# Mutations in an antibody Fv against a predicted transcriptional regulator

The target was a predicted transcriptional regulator from *Anaerotignum lactatifermentans*.

Target sequence: MLASDSELKVLTYLWKCGSCKASHISKVFEEEIGWAPNTTYTIIRRAIKKGLITRSDPGFICTPNVKQEDLQASSINELRKNLFDNSPFQLVKSLISNNDFSDEEINELYSLIDKEKRSK

Starting Fv, numbered sequentially along each chain: VH: QVQLQESGPGLVKPSETLSLTCTVSGGSVSDYFWSWIRQPPGKGLEWIGYIFGSRNAHYNPSLKSRVTISVDTAKNQFSLNLNSVTAADTAVYYCARHRPKFVSVFGITVIMDVWGQGTPVTVSS VL: DIVMTQSPLSLPVTPGEPASMSCRSSQSFLNFYGQYSFDWYLQKPGQSPQLLIYLVSKRASGVSDRFSGSGSGTNFTLKISRVEAEDVGVYYCMQEYKNTLTFGPGTKVDIK

Computed backbone of the complex, before any changes:
């Protein structure tokens, strides 16, 4: 499952604060990034519907339902499925082809590949 | 315009618990993250820990076994308890507000934009 | 554990001239979002610390544009384009990584 940019922004705050009221989230986002309260509540409700956030009552308390690491894995799987014909090789090839890596990073990649090869 | 004031005893005996309180005015203790920082005489700053709400606290690993930070919403205060103090805990203690800053679609940091005046604490028999 | 070092530890300055100081970390602290949570604080004599720069290069509200921050990886720099007498004090760098904050030891800036 993918989080939208807006949903990820709310999750990012929740990962920092743990749990907090939707009213607090709305106040912070209005002050810091100018989202109208109705916009913030709409995004929170979408995230709840997707299972990214759990609502607790009373008080409309929001708790992140996923960890950053788990969302990374899910997002990579969605990208691979939707844009790379479910091929992890094509995804990795694209990342390598489209990015500058330092010599140290290339050496680390070789080590990872070598480790994976030995585990077969 | 948030203002912070530290209070507590200036002298604590070794092995006892140091307890300090930071009173928040011009804002709500529920609205922000809050830090304690200390500065031993003639030395640099050392972060002790921060808290948001009643249960989201993070502490400097070197102090974690001895430190507790808590929030009292009714009094609009947050507090520091440091157990089993020694002379090494002699310092000026500061409280500070952490305010979130969003700097990209995904980026967030918290900054210490408001500080108290500091309260000196001496640990001596 | 991330160790922060600062250079020089003592920096004598002449008003009107530029000044520069550096901060180095023992390892990279690039966060999940591809950012360095890296700040500079100034503690003037007899005062509490005050925020100057956050996220490497962003000036805090009310901070003179004489102050600029830069850096990446493990090396970070604070520059003052024209030193003024009120810039005297100790400059601390600070980083956050995985909810742990670490200050550098400070660079003491004094008028020559």
């Amino acid at each position: 499952m993918l989080a939208s940019d807006s949903e990820l922004k709310v999750l990012t705050y929740l990962w920092k604060c743990g749990s907090c009221k939707a009213s607090h989230i709305s106040k912070v986002f209005e002050e810091e990034i100018g989202w109208a309260p109705n916009t913030t509540y709409t995004i929170i409700r979408r995230a709840i519907k997707k299972g990214l956030i759990t609502r607790s009552d009373p008080g409309f308390i929001c708790t992140p339902n996923v960890k950053q690491e788990d969302l990374q894995a899910s997002s990579i799987n969605e990208l691979r499925k939707n844009l790379f014909d479910n091929s992890p090789f094509q995804l990795v090839k694209s990342l390598i082809s489209n990015n500058d890596f330092s010599d140290e990073e290339i050496n680390e990649l070789y080590s990872l590949i070598d480790k994976e090869k030995r585990s077969k | 315009q948030v203002q912070l004031q530290e209070s507590g005893p200036g002298l604590v005996k070794p092995s006892e618990t140091l307890s300090l309180t930071c009173t928040v005015s011009g804002g709500s203790v529920s609205d922000y993250f809050w830090s304690w920082i200390r500065q031993p005489p003639g030395k640099g700053l050392e972060w002790i820990g921060y808290i948001f709400g009643s249960r989201n606290a993070h502490y400097n690993p070197s102090l974690k076994s001895r430190v507790t930070i808590s929030v009292d919403t009714a009094k609009n205060q947050f507090s520091l308890n440091l157990n089993s103090v020694t002379a090494a805990d002699t310092a000026v203690y500061y409280c500070a507000r952490h305010r979130p800053k969003f700097v990209s679609v995904f980026g967030i940091t918290v900054i210490m934009d408001v500080w108290g005046q500091g309260t000196p604490v001496t640990v001596s028999s | 554990d991330i160790v922060m070092t600062q250079s020089p530890l003592s920096l004598p300055v002449t008003p009107g001239e530029p000044a520069s100081m550096s901060c180095r970390s023992s390892q990279s602290f690039l966060n999940f979002y591809g950012q360095y949570s890296f700040d500079w604080y100034l503690q003037k004599p007899g005062q509490s610390p005050q925020l100057l720069i956050y996220l490497v290069s962003k000036r805090a509200s009310g901070v003179s544009d004489r102050f600029s921050g830069s850096g990446s990886g493990t090396n970070f720099t604070l520059k003052i384009s024209r030193v003024e007498a009120e810039d005297v004090g100790v400059y601390y760098c600070m980083q956050e990584y995985k909810n742990t904050l670490t200050f550098g030891p400070g660079t003491k800036v004094d008028i020559k």

All structures and effects on binding were computed, and none was measured.

## Round 1: light-chain Phe32His

Following light-chain Phe32His, the target was predicted to be bound about as well as by the starting design, which was retained. In CDR-L1, phenylalanine lay against target Gln68 and Gln72. The smaller, more polar histidine kept only Gln68, suggesting that the Gln72 contact contributed little.

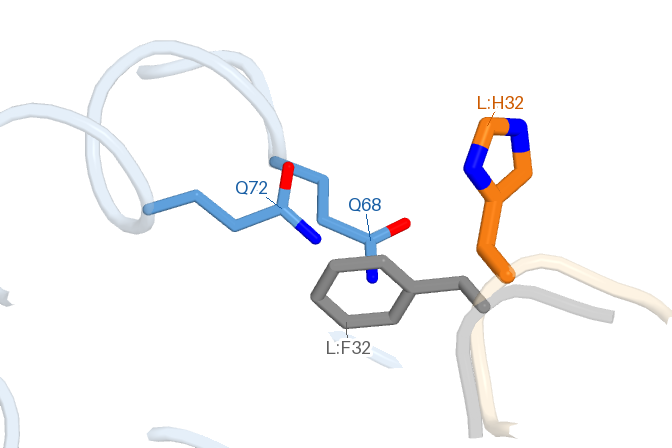
Light-chain Phe32His near target Gln68 and Gln72, with the old side chain gray, the new one orange and target residues blue. These views use one predicted model apiece and draw its polar contacts as dashes; the description keeps to bonds found in a majority of the models.

## Round 2: heavy-chain Lys101Asn

With heavy-chain Lys101Asn, the modelled hold on the target loosened, and the mutation was dropped. The CDR-H3 lysine had formed a salt bridge with target Glu32. Asparagine made no lasting contact, probably because it lacked both the charge and the reach.

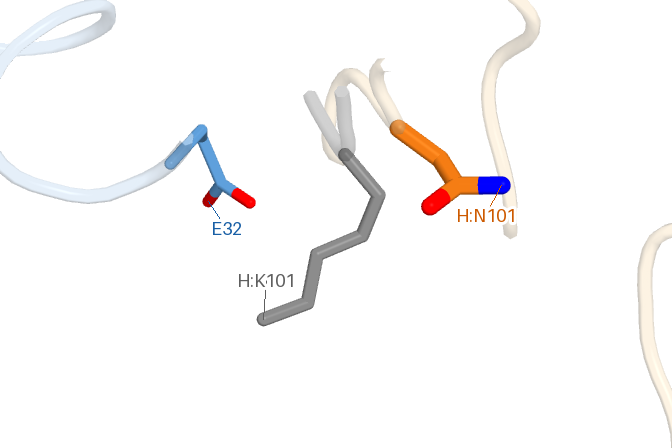
Heavy-chain Lys101Asn with target Glu32.

## Round 3: heavy-chain Asp31Glu, Phe106Trp and Thr109Val

Relative to the starting design, heavy-chain Asp31Glu, Phe106Trp and Thr109Val together seemed to leave predicted complex formation unaffected, and were not kept. In CDR-H1, Glu31 preserved the salt bridge to target Lys27 and added a hydrogen bond to target His24. In CDR-H3, Phe106 had rested on target Asp5 and Leu8, whereas Trp106 kept Leu8 and made a backbone hydrogen bond to target Thr12. Neither residue at position 109 engaged the target steadily. Contacts gained elsewhere, including a hydrogen bond from heavy-chain Tyr50 to target Lys16, brought no net benefit.

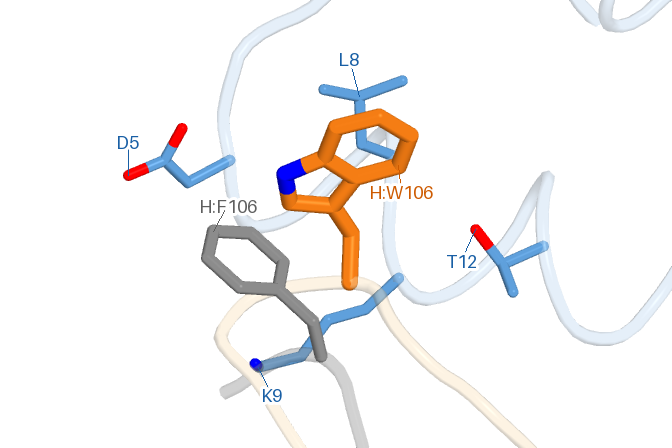
Heavy-chain Phe106Trp with target Asp5, Leu8, Lys9 and Thr12.

## Round 4: heavy-chain Tyr32Phe, light-chain Phe32Val and Tyr33Leu

Following heavy-chain Tyr32Phe with light-chain Phe32Val and Tyr33Leu, predicted binding was worse than for the starting design, and the set was discarded. Heavy-chain position 32 only grazed the target before and after. Light-chain Val32 kept target Gln68 but lost Gln72, while Leu33 gave up the tyrosine's hydrogen bond and packing with target Thr12. Because losing Gln72 had been tolerated in round 1, Tyr33Leu was a plausible cause, although it was not tested alone.

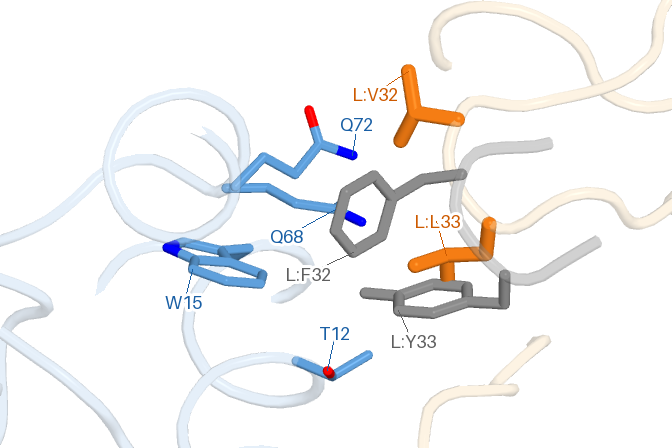
Light-chain Phe32Val and Tyr33Leu with target Thr12, Trp15, Gln68 and Gln72.

## Round 5: heavy-chain Val110Leu

With heavy-chain Val110Leu, the predicted hold on the target tightened, giving a new best design so far. Both side chains at this CDR-H3 position lay against target Lys16. The longer leucine may have covered the aliphatic part of the lysine more fully.

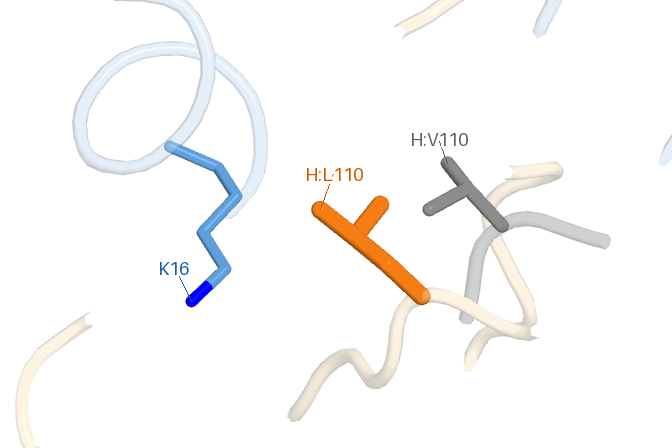
Heavy-chain Val110Leu with target Lys16.

## Round 6: heavy-chain Phe106Trp

Relative to the best design so far, heavy-chain Phe106Trp was predicted to favor complex formation, and it was carried forward. Both rings rested on target Leu8, where the larger indole perhaps buried more hydrophobic surface. The lack of a gain in round 3 could have reflected the accompanying mutations or the absence of heavy-chain Leu110.

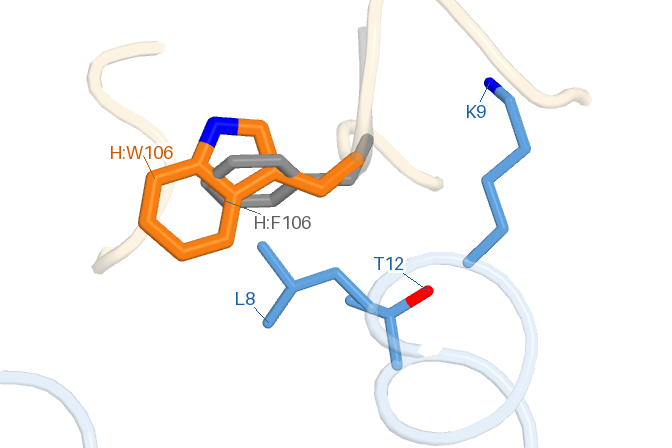
Heavy-chain Phe106Trp with target Leu8, Lys9 and Thr12.

## Round 7: heavy-chain Ile108Val

Following heavy-chain Ile108Val, the target was expected to be bound about as well as by the best design so far, so isoleucine stayed. This CDR-H3 residue had contacted target Thr12 and Tyr13, and the shorter valine kept only Thr12. A hydrogen bond from heavy-chain Tyr32 to target Glu31 also disappeared without evident cost.

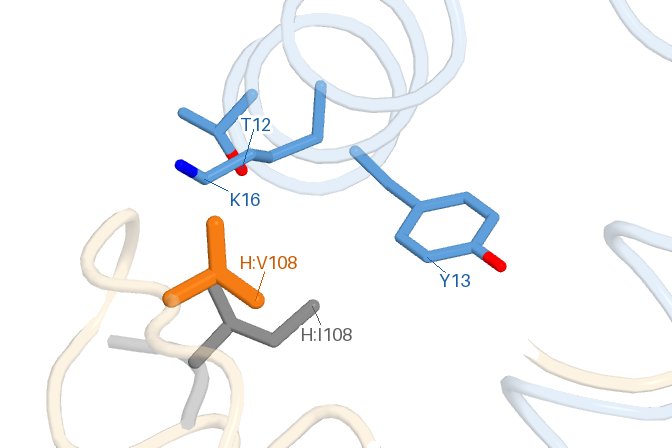
Heavy-chain Ile108Val with target Thr12, Tyr13 and Lys16.

## Round 8: heavy-chain Phe102Pro

With heavy-chain Phe102Pro, the computed hold on the target loosened, and the mutation was rejected. The CDR-H3 phenylalanine had occupied a largely hydrophobic patch formed by target Tyr13, Val28, Phe29, Glu32 and Ile33. Proline only brushed target Lys9, Glu32 and Ile33, and light-chain hydrogen bonds to target Gln68 and Lys16 were lost. Proline probably could not fill the patch and may have altered the loop, which new packing by heavy-chain Pro100 and Trp106 did not offset.

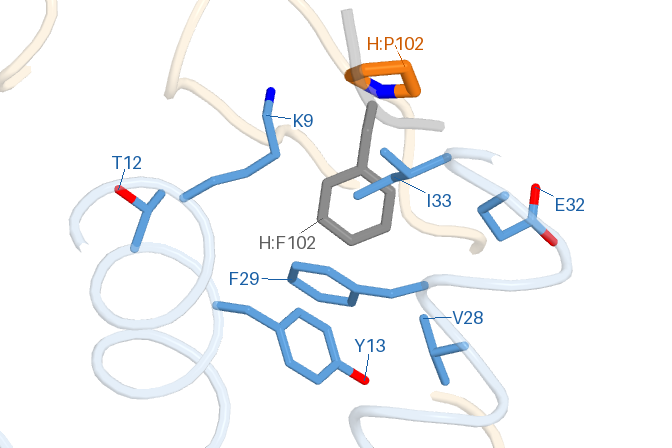
Heavy-chain Phe102Pro with target Lys9, Thr12, Tyr13, Val28, Phe29, Glu32 and Ile33.

## Round 9: light-chain Tyr36Phe

Relative to the best design so far, light-chain Tyr36Phe seemed to leave modelled complex formation unaffected, and was not adopted. Neither CDR-L1 side chain made stable contact with the target. Elsewhere, heavy-chain Phe102 lost contact with target Val28, and heavy-chain Ser104 and Val105 lost their backbone hydrogen bonds to target Lys9, with no apparent penalty.

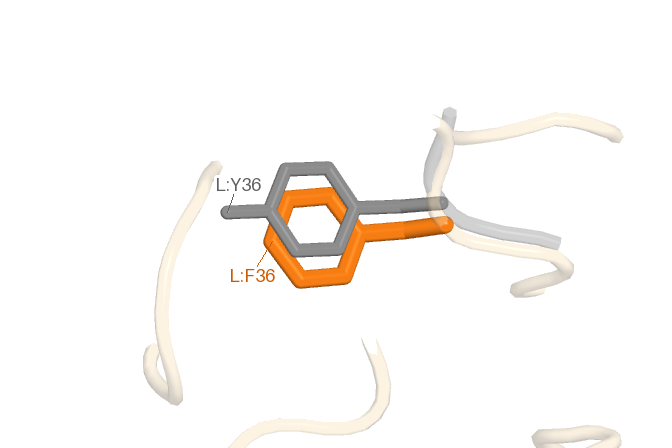
Light-chain Tyr36Phe, with no target residue close enough to be drawn.

## Round 10: heavy-chain Tyr32Pro, Phe33Leu and Trp106Leu

Following heavy-chain Tyr32Pro, Phe33Leu and Trp106Leu, predicted binding was far worse than for the best design so far, and the set was discarded. Tyr32 had hydrogen-bonded to target Glu31, Phe33 had lain against target Tyr13, Lys16 and Cys17, and Trp106 had covered target Leu8. The variant could not be placed reliably on the target, so its contacts were unknown. Lost aromatic packing or distortion of CDR-H1 by proline could have contributed, but the effects were not separable.

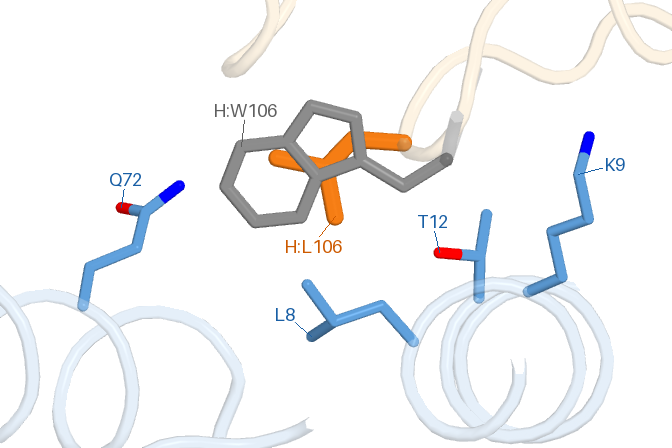
Heavy-chain Trp106Leu with target Leu8, Lys9, Thr12 and Gln72.

## Round 11: heavy-chain Arg99Asn

With heavy-chain Arg99Asn, the predicted hold on the target loosened, so arginine was retained. The CDR-H3 arginine had packed against target Glu32 and formed a salt bridge with it, whereas asparagine scarcely reached it. Heavy-chain Asp31 also lost its packing against target Lys27, and heavy-chain Tyr32 its hydrogen bond to target Glu31. As in round 2, target Glu32 appeared to prefer a long, positively charged partner.

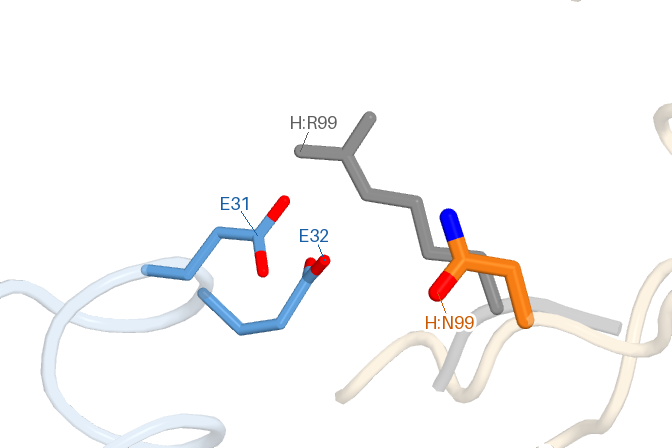
Heavy-chain Arg99Asn with target Glu31 and Glu32.

## Round 12: heavy-chain Gly53Gln

Relative to the best design so far, heavy-chain Gly53Gln was computed to favor complex formation, and it was kept. Neither residue at this CDR-H2 position touched the target persistently, but nearby heavy-chain Arg55 gained a hydrogen bond to Ser19 in a target loop. Replacing the flexible glycine may have helped indirectly by steadying CDR-H2.

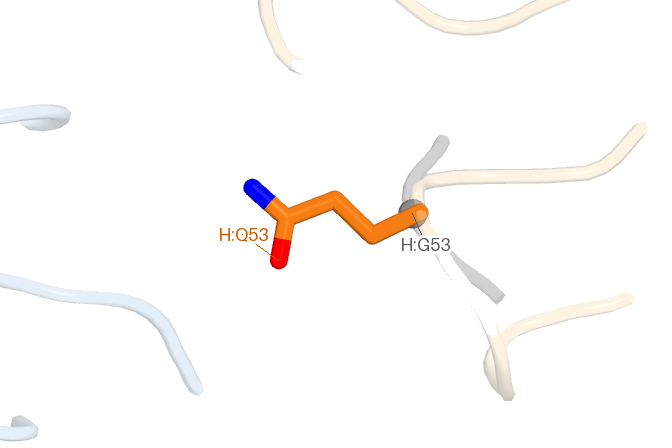
Heavy-chain Gly53Gln, with no target residue near enough to be shown.

## Round 13: light-chain Glu96Asn

Following light-chain Glu96Asn, the target was predicted to be bound about as well as by the best design so far, and the mutation was set aside. The CDR-L3 salt bridge to target Lys16 gave way to a marginal contact. Heavy-chain contacts also shifted, with Phe102 trading target Tyr13 for Thr12 and Val105 gaining packing against target Lys9. The salt bridge was perhaps dispensable, or compensated by these shifts.

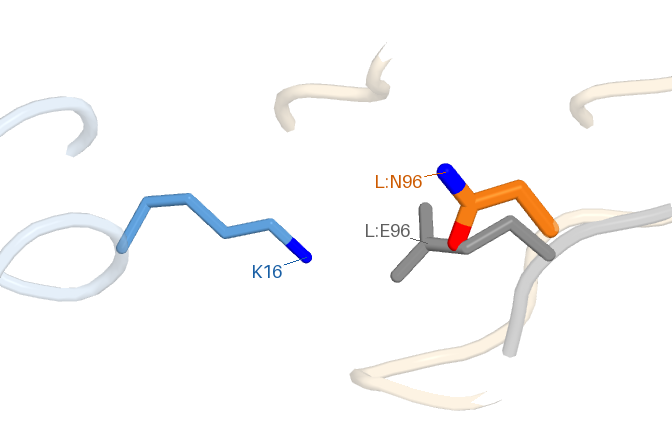
Light-chain Glu96Asn with target Lys16, the old binder laid onto the new pose.

## Round 14: heavy-chain Ile108Val, light-chain Tyr33Phe and Gln35Pro

With heavy-chain Ile108Val and light-chain Tyr33Phe and Gln35Pro, the modelled hold on the target tightened, and all were carried forward. Val108 kept target Thr12 and Lys16 but lost Tyr13. Light-chain Tyr33 had rested on target Thr12 and hydrogen-bonded to target Gln68. Lacking the hydroxyl, Phe33 lay instead against target Gln72 and the hydrophobic Ile76. Light-chain position 35 had no lasting contact in either form.

Heavy-chain Val105 and Trp106 gained backbone hydrogen bonds to target Thr12 and Gln68, respectively, while Trp106 lost its bond to Thr12 and heavy-chain Arg55 its bond to target Ser19. Ile108Val alone had been neutral in an earlier design, suggesting that the gain involved the light-chain mutations or the combination.

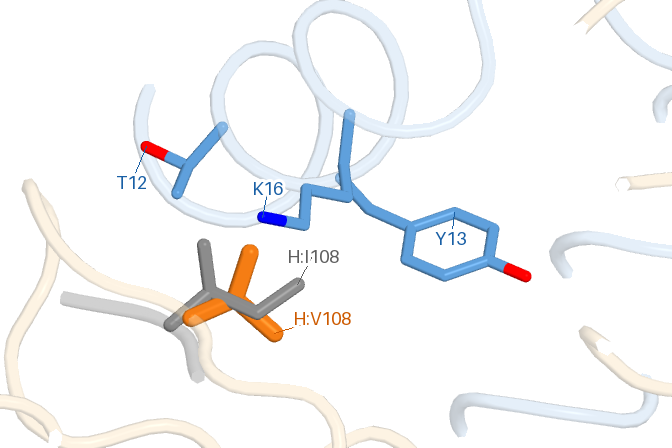
Heavy-chain Ile108Val with target Thr12, Tyr13 and Lys16.

## Round 15: heavy-chain Asp31Glu

Relative to the best design so far, heavy-chain Asp31Glu seemed to leave predicted complex formation unaffected, and was not retained. Aspartate had packed against target Lys27 and formed a salt bridge with it. The longer glutamate hydrogen-bonded to target His24 instead, apparently an even exchange.

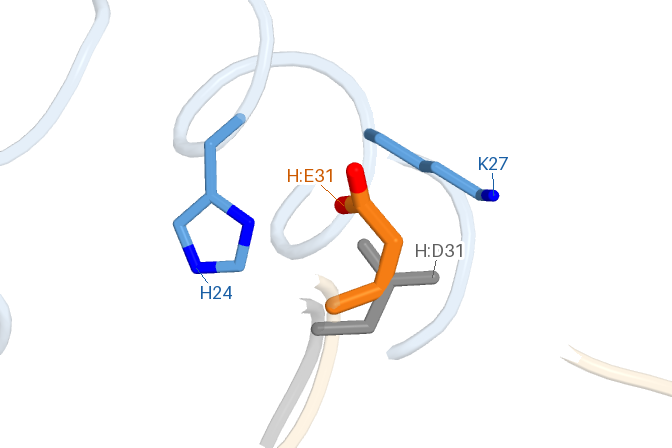
Heavy-chain Asp31Glu with target His24 and Lys27.

## Round 16: light-chain Phe38Leu

Following light-chain Phe38Leu, computed binding was about equal to that of the best design so far, which stayed unchanged. Neither side chain at this CDR-L1 position engaged the target steadily, consistent with the neutral result.

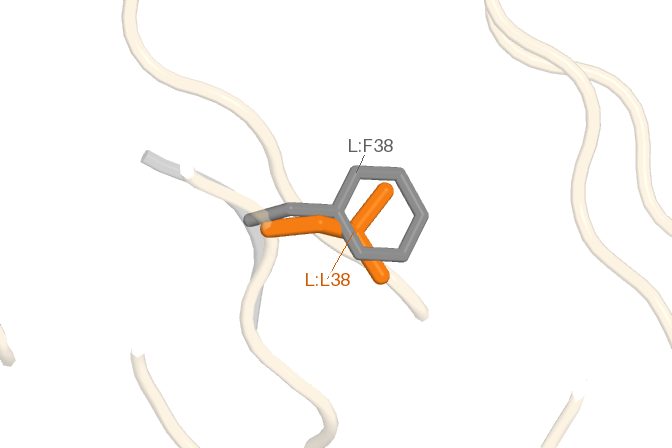
Light-chain Phe38Leu, the old binder laid onto the new pose, with no target residue close enough to be drawn.

## Final design

The best design overall carried heavy-chain Gly53Gln, Phe106Trp, Ile108Val and Val110Leu with light-chain Tyr33Phe and Gln35Pro. It was predicted to bind far better than the starting design, and its interface was modelled with confidence.

Final sequence: VH: QVQLQESGPGLVKPSETLSLTCTVSGGSVSDYFWSWIRQPPGKGLEWIGYIFQSRNAHYNPSLKSRVTISVDTAKNQFSLNLNSVTAADTAVYYCARHRPKFVSVWGVTLIMDVWGQGTPVTVSS VL: DIVMTQSPLSLPVTPGEPASMSCRSSQSFLNFFGPYSFDWYLQKPGQSPQLLIYLVSKRASGVSDRFSGSGSGTNFTLKISRVEAEDVGVYYCMQEYKNTLTFGPGTKVDIK

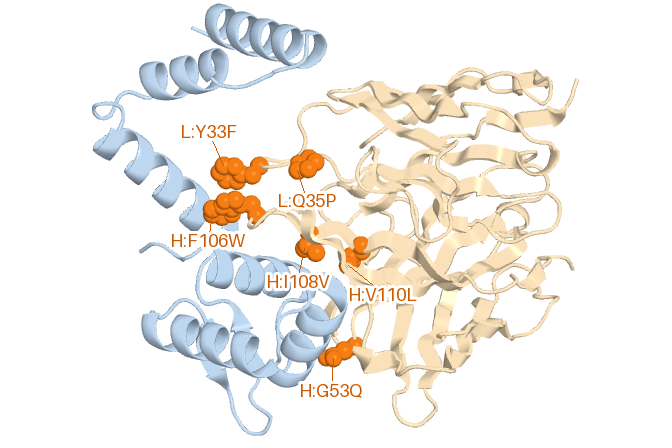
The final complex, with the target pale blue, the binder pale orange and side chains that differ from the start as orange spheres.

## What the predictions favored

The predictions favored an interface built around CDR-H3. Target Glu32 called for long, positive side chains at heavy-chain positions 99 and 101. Heavy-chain Phe102 supplied an aromatic ring for target Tyr13, Phe29 and Ile33. Larger hydrophobic residues were preferred at heavy-chain position 110, where leucine covered target Lys16, and at position 106, where tryptophan ultimately lay against target Leu8, Trp15, Gln68, Leu71 and Gln72.

Around this core, glutamine was favored over glycine at heavy-chain position 53, probably indirectly. An aromatic ring appeared to suit light-chain position 33, although it was varied only in combinations. Heavy-chain positions 31 and 108 and light-chain positions 32, 36, 38 and 96 tolerated the single mutations tried, without gain.

The changes to avoid, according to the predictions, were short, neutral residues opposite target Glu32, proline in place of heavy-chain Phe102, and the combined replacement of heavy-chain Tyr32, Phe33 and Trp106 by proline and leucines.